The target was small ribosomal subunit protein eS24 from unclassified Candidatus Bathyarchaeota.

Target sequence: MKIEIVSKKYNHLLRRREVSFEVNHEETGGTPPRFEVRKGLAAMLNADVELVYVRRMETKTGMMTAVGEANAYDSFEQAKLIEPEYVIARNAPPGKPKERGE

Starting minibinder sequence: SYEAKLREFRRRMLIVLRLFLVALKGIYENSGKTESGKEFFNIISQELLDELEFIARKVGIIDPLYEEFVREFKAAKTMKEKVEVIERYVKKLQ

Here is the predicted structure of the unmutated complex.
């Protein structure tokens, strides 16, 4: 898996870095799990993985590349204020019990 | 449940509206007469709408109050009117 950041900008109002990225998954043969992409992005952004949330990712038809968008927040508290619980849950590590709020 | 989704959405909508209100009001008051200030106001206004739309989609909600806000905000013709729309809906959600 090879991740390339296509664009990066800081949102001062929401206190987050907004990232557009591409993932080459030629070596893996399929779209990588969101958590693996989250970890890769955190490393590239020099950020704690708990601050990074993949919002969407999709493979273009007939391509070995997925395109996506993610946010890296200034703090976990800021992420919890803004990101919907569904997005937070989808970024949880594999094998953890699901927590949906209620 | 619909009620739980509505509570989640409206809490986030309120937070987002408060943050954007501070920004948009500031732009209007400090730079509203300049072309660059008007352009920046429009960019931030679109960011507000985009963020709320994303949240509504991911929560999975149809909220008439949110839909009414979007309609009124888009219909407002001036920066002052757009700021006033946000102020009204912040009060409704508090």

All structures and binding changes described here were predicted by computation, and none was measured.

## Mutant 1: F20A

Phe20, in the binder's first helix, rested against target Leu13 and Leu14. In the prediction, F20A appeared to improve binding greatly, and it became the parent sequence for the following mutants.

Ala20 only grazed target Leu13, and the binder shifted. Its Glu8 left target Glu85, while its Leu19 reached target Leu81 and its Phe40 and Ile44 met target His12. Removing the bulky ring probably let the helices settle into a better position.

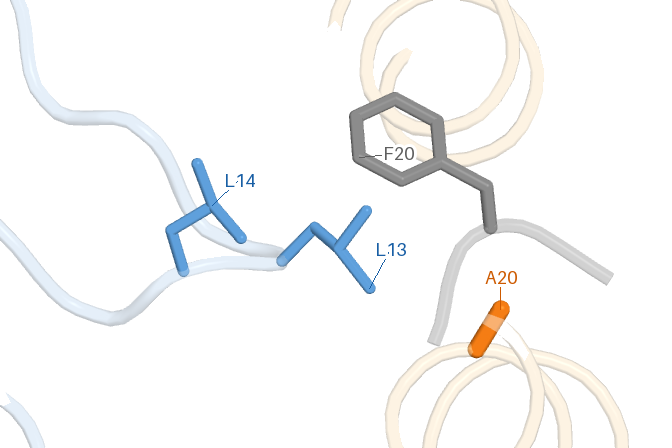
F20A beside target Leu13 and Leu14, with the old side chain gray, the new one orange and target residues blue. Each close-up shows one of several predicted models, with close polar atoms joined by dashes; the text goes by what most predictions agree on, which may be fewer bonds.

## Mutant 2: A20F/I43L/E51Y

Binder Ala20 and Ile43 brushed target Leu13 and His12, respectively, and Glu51 lay against target Leu14. The variant was expected to bind far less tightly than the parent sequence. No reliable complex emerged, so contacts could not explain the loss, although the returning Phe20 was a plausible contributor.

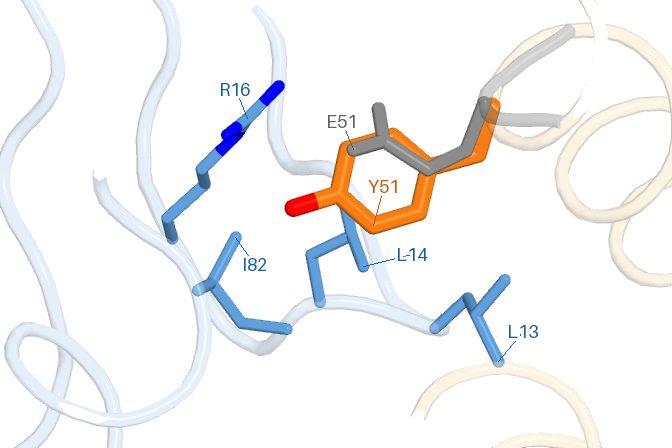
E51Y overlaid on the parent pose, near target Leu13, Leu14, Arg16 and Ile82.

## Mutant 3: F40I/I44L/E47R

In the binder's second helix, Phe40 touched target His12, and Ile44 touched both His12 and Leu13. Binder Glu47 lay along target Asn11, His12 and Leu13, hydrogen bonding to the backbone of the latter two. The predicted direction of binding was sharply downward.

The binder moved, Ile40 lost steady contact, and Leu44 kept only target Leu13. Arg47 formed a salt bridge with target Glu18 but approached the like-charged Lys9. A carboxylate can accept hydrogen bonds from backbone amides and arginine cannot, which may explain part of the decline.

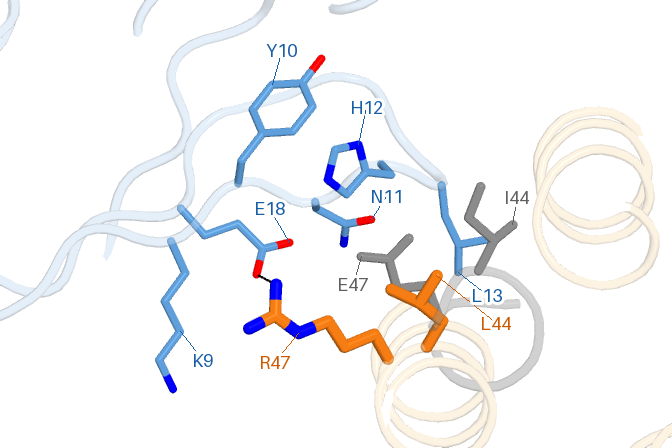
E47R and I44L with target Lys9 through Leu13 and Glu18.

## Mutant 4: V16F/E47N/E51W

Binder Val16 skimmed target Leu13, Glu47 held the backbone of the target's His12–Leu13 loop, and Glu51 contacted target Leu14. This variant's computed affinity fell far below that of the parent sequence, and its placement was uncertain. The shorter, neutral Asn47 or the two large rings could have been responsible.

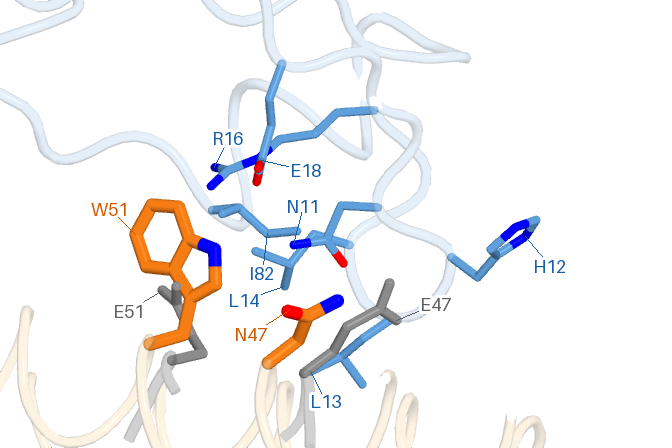
E47N and E51W with target Asn11 through Leu14, Arg16, Glu18 and Ile82.

## Mutant 5: S36A/E51Y/F54E

Binder Ser36 had no lasting target contact, while Glu51 leaned on target Leu14 and Phe54 on target Arg55. For S36A/E51Y/F54E, predicted binding was higher, and all three mutations entered the parent sequence.

Ala36 stayed off the interface, Tyr51 kept the Leu14 contact, and Glu54 scarcely reached Arg55. Binder Val16 now pressed on target Leu13, although Lys58 came near the similarly positive target Arg55. Better nonpolar packing around the two leucines may have helped, but no single mutation could be credited.

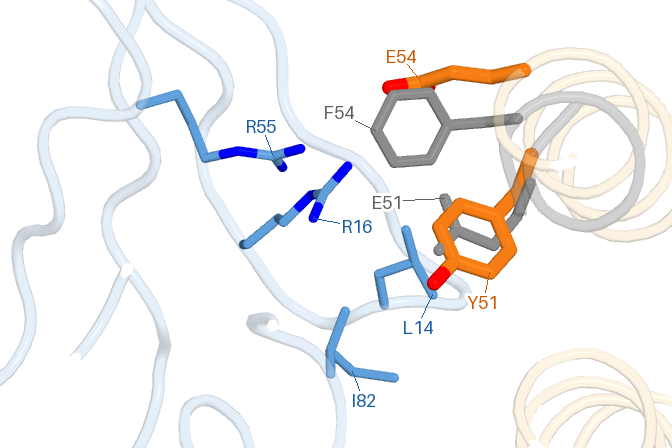
E51Y and F54E with target Leu14, Arg16, Arg55 and Ile82.

## Mutant 6: F40M

Binder Phe40 sat against target His12. F40M appeared to leave modelled binding about the same and was not kept. Met40 made the same contact, suggesting that a flexible nonpolar chain could stand in for the ring.

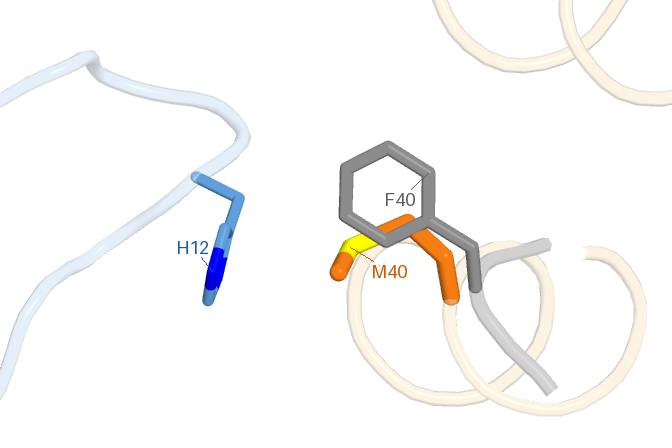
F40M beside target His12.

## Mutant 7: R12Y/E47F/E54A

Binder Arg12 lightly touched target Ile82 and Pro84, and Glu54 grazed target Arg55. Binder Glu47 bonded to target His12 as well as to the loop backbone. The variant was predicted to bind much more weakly than the parent sequence, with no dependable pose. Phenylalanine's side chain cannot form those hydrogen bonds, making E47F a likely contributor.

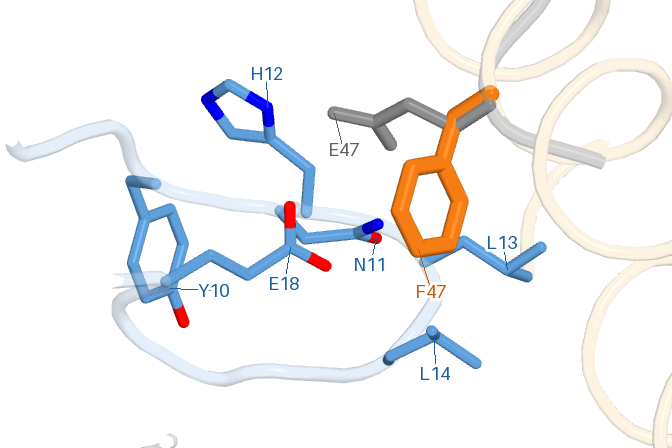
E47F overlaid on the parent pose, near target Tyr10 through Leu14 and Glu18.

## Mutant 8: K33G

Lys33 lay in a binder loop without any persistent target contact. Predicted binding moved in neither direction to speak of, so the parent sequence kept lysine. Gly33 was equally uninvolved, which probably explained the indifference.

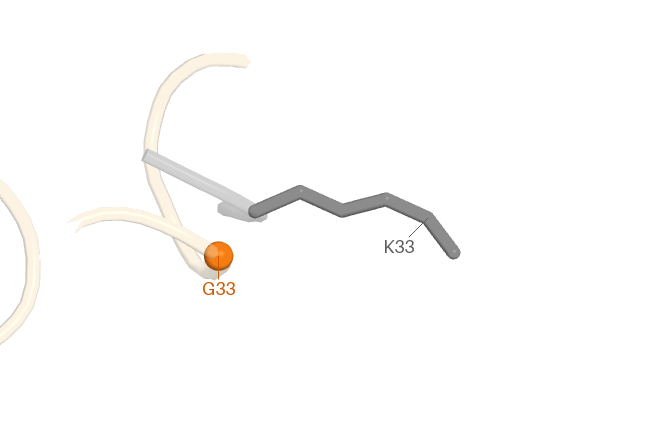
K33G, with no target residue near enough to draw.

## Mutant 9: I15N/E47D/L48V

Binder Ile15 contacted target Leu81, Glu47 gripped the target loop, and Leu48 met target Leu13. The variant's modelled affinity decreased greatly relative to the parent sequence.

Asn15 and Val48 kept their partners, but Asp47 merely rested on Leu13 without the hydrogen bonds. Binder Val16 lost target Leu13, while Leu19 gained target Ile82. Aspartate has glutamate's charge but is one carbon shorter, so reach probably mattered. Placing polar Asn15 against a leucine may also have cost something.

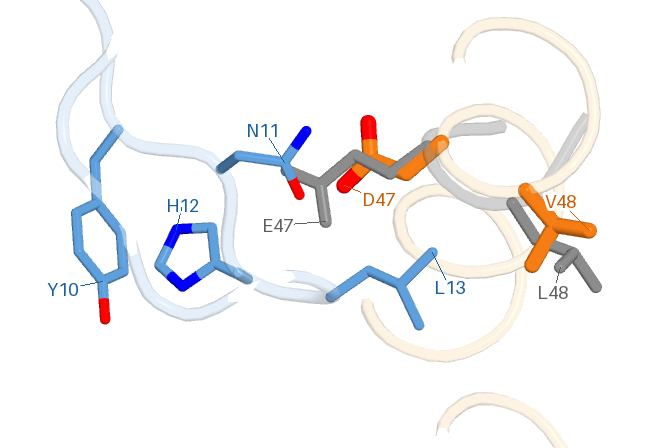
E47D and L48V with target Tyr10 through Leu13.

## Mutant 10: I15P/L19E/L48E

Binder Ile15 and Leu19 shared target Leu81, and Leu48 touched target Leu13. For I15P/L19E/L48E, computed binding was far lower, and the binder could not be placed reliably. Proline may have distorted the first helix, and the new carboxylates were probably poor partners for leucines.

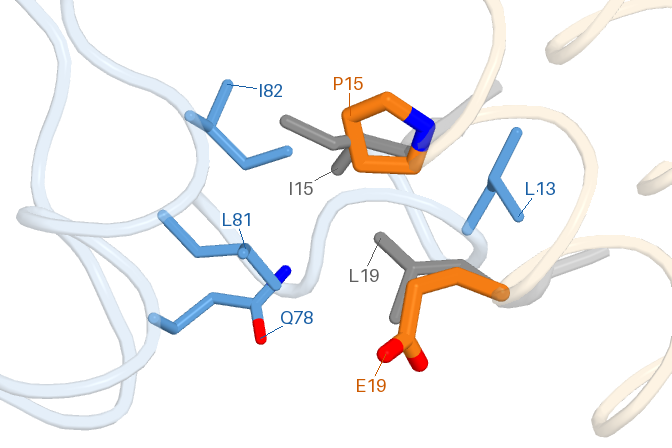
L19E and I15P overlaid on the parent pose, near target Leu13, Gln78, Leu81 and Ile82.

## Mutant 11: V16I/E47I/K58N

Binder Val16 lay on target Leu13, Glu47 bonded to the target loop, and Lys58 sat near target Arg55. The combination appeared to impair predicted binding severely, leaving no trustworthy pose. Any relief of charge repulsion at position 58 was perhaps outweighed by the inability of the Ile47 side chain to hydrogen bond.

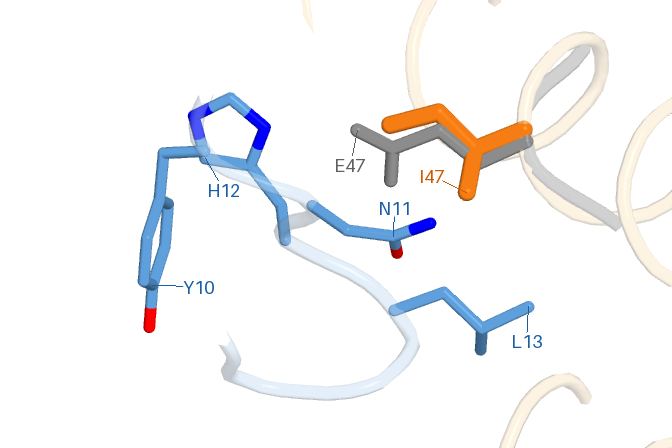
E47I overlaid on the parent pose, near target Tyr10 through Leu13.

## Mutant 12: R12L/I43L/E47Y

Binder Arg12 made glancing contact with target Ile82 and Pro84, as Ile43 did with target His12, while Glu47 held the loop backbone. The variant was expected to bind far less tightly than the parent sequence, and its docking was unresolved. Because the other two positions were peripheral, losing Glu47 seemed the likeliest cause.

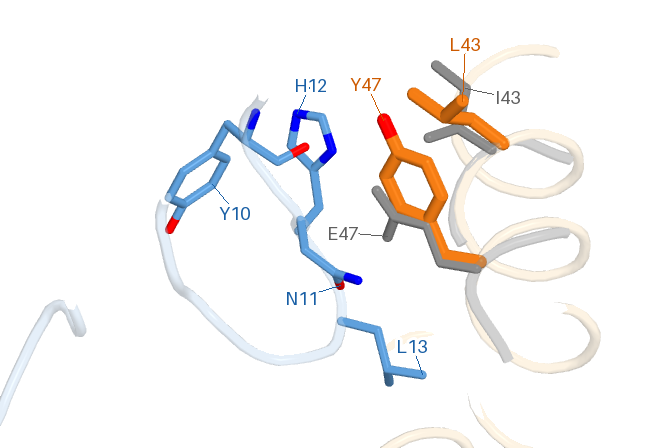
E47Y and I43L overlaid on the parent pose, near target Tyr10 through Leu13.

## Mutant 13: Y51E/E54F/K58D

This mutant restored two starting residues and reversed one charge. Binder Tyr51 had touched target Leu14, while Glu54 and Lys58 lay near target Arg55. The predicted direction of binding was upward, and this became the parent sequence.

Glu51 retained Leu14 and formed a salt bridge with target Arg16. Phe54 settled on target Arg55 and Pro84, and Asp58 touched and hydrogen bonded to target Tyr86. Binder Leu19 gained target Ile82, and Glu47 gained packing on target Leu13 as Val16 lost it. Exchanging a repulsion for favorable polar contacts probably suited this arginine-bearing surface, though the three mutations were not separated.

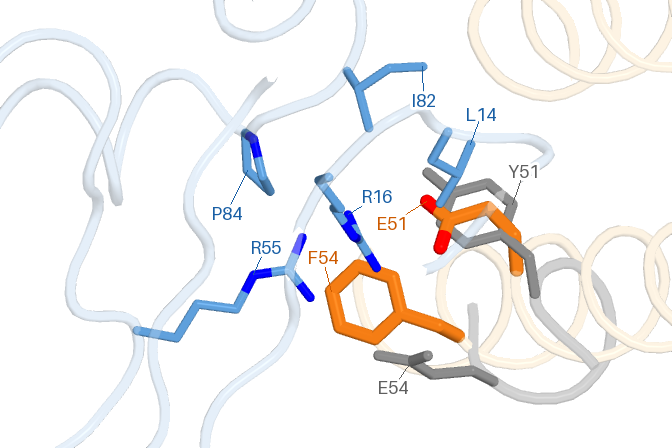
Y51E and E54F with target Leu14, Arg16, Arg55, Ile82 and Pro84.

## Mutant 14: I44V/E47G/F54Y

Binder Ile44 and Glu47 both engaged target His12 and Leu13, and Phe54 spanned target Arg55 and Pro84. This variant's predicted affinity dropped far below that of the parent sequence.

Val44 kept only Leu13, which Gly47 hardly reached, and the backbone bonds vanished. Tyr54 hydrogen bonded to Arg55 but left Pro84. The new bond apparently could not offset a looser hold on the loop.

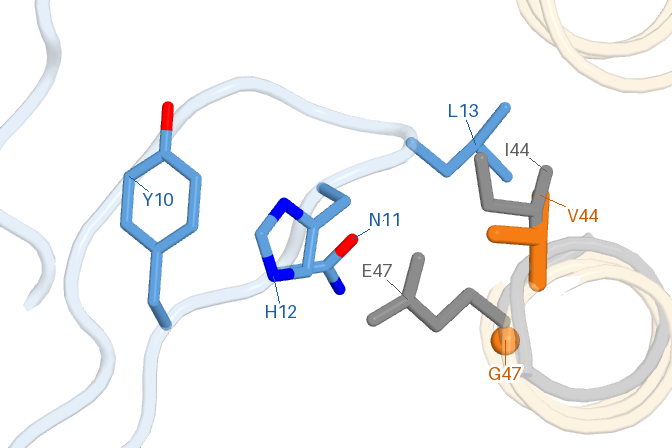
E47G and I44V with target Tyr10 through Leu13.

## Mutant 15: R12W/L19Y/D58F

Binder Arg12 brushed target Pro84, Leu19 covered target Leu81 and Ile82, and Asp58 bonded to target Tyr86. For R12W/L19Y/D58F, modelled binding was much lower.

Yet contacts spread. Trp12 bonded to the backbone of target Ile82, and Tyr19 to target Gln78 and the Leu13 backbone. Phe58 lay across target Tyr86, Val87 and Arg90, without the former hydrogen bond. These contacts did not readily explain the loss, although the large rings may have driven the accompanying shift in pose.

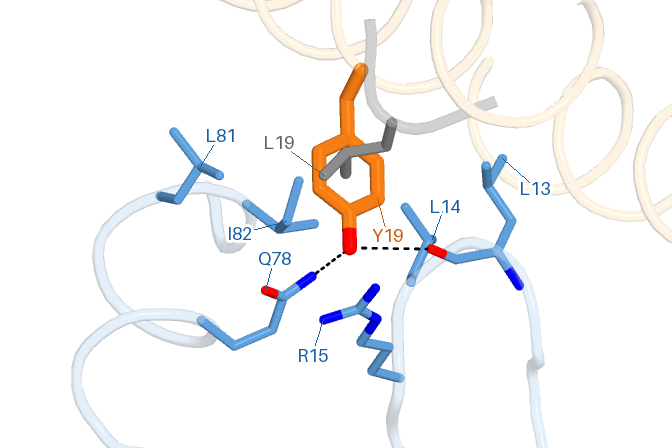
L19Y with target Leu13, Leu14, Arg15, Gln78, Leu81 and Ile82.

## Mutant 16: E47D/E51K/D58G

Binder Glu47, Glu51 and Asp58 made polar contacts with the target's loop backbone, Arg16 and Tyr86, respectively. Changing all three appeared to weaken computed binding greatly, and no convincing complex formed. Each interaction was probably compromised, with Lys51 bringing positive charge toward Arg16.

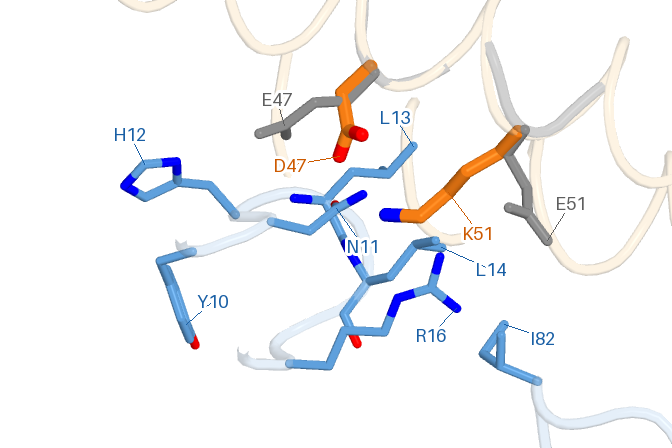
E47D and E51K overlaid on the parent pose, near target Tyr10 through Leu14, Arg16 and Ile82.

## Mutant 17: R18Q/F40M/E51R

Binder Arg18 had no stable target contact, Phe40 touched target His12, and Glu51 paired with target Arg16. The variant was expected to bind less tightly than the parent sequence.

Gln18 remained uninvolved and Met40 kept His12. Arg51 still met target Leu14 but set a like charge beside Arg16. Binder Leu19 and Asp58 lost their packing on target Ile82 and Tyr86, respectively. Since F40M alone had been neutral in an earlier parent, the charge reversal was the likeliest cause.

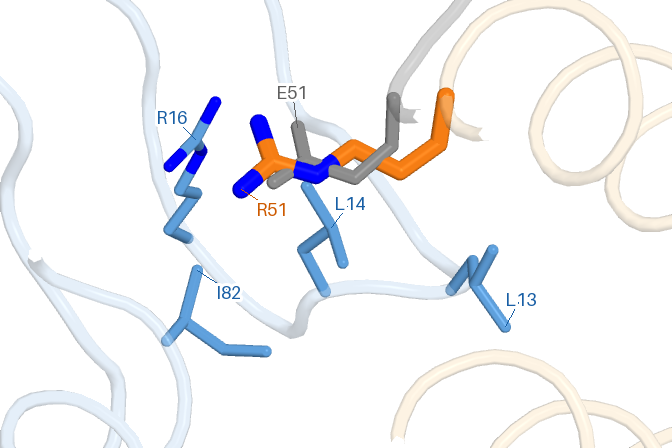
E51R with target Leu13, Leu14, Arg16 and Ile82.

## What the predictions favored

The best design was mutant 13, which differed from the start by F20A/S36A/K58D and was predicted to bind far more tightly.

Final sequence: SYEAKLREFRRRMLIVLRLALVALKGIYENSGKTEAGKEFFNIISQELLDELEFIARDVGIIDPLYEEFVREFKAAKTMKEKVEVIERYVKKLQ

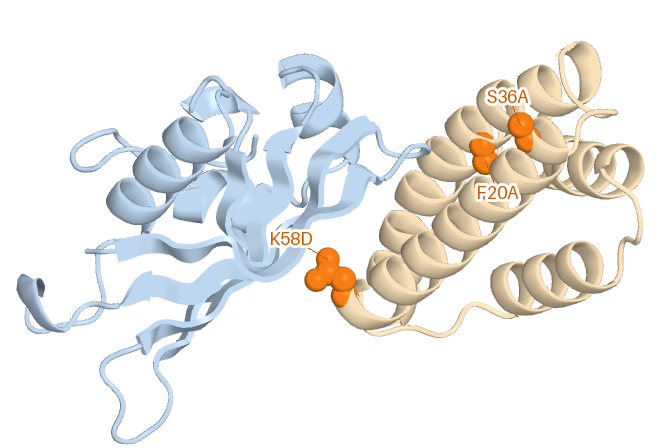
The final complex, with the target pale blue, the binder pale orange and side chains differing from the start as orange spheres.

The predictions favored a binder anchored on the target's His12–Leu14 loop, with Glu47 hydrogen bonding to its backbone. Every mutant replacing Glu47, even with aspartate, fared far worse, although each also carried other mutations. Nonpolar binder residues surrounded this anchor: phenylalanine or methionine at 40, Ile44 and Leu48. On the first helix, a small Ala20 was preferred, with Ile15 and Leu19 covering the target's Leu81–Ile82 patch.

Farther along the second helix, the best combination paired binder Glu51 with target Arg16, Phe54 with target Arg55 and Pro84, and Asp58 with target Tyr86, though positions 51 and 54 allowed alternatives. The predictions argued against a bulky ring at 20 and, less directly, against positive charge at 51, polar residues or proline at the leucine-facing positions, and large aromatics added together at 12, 19 and 58.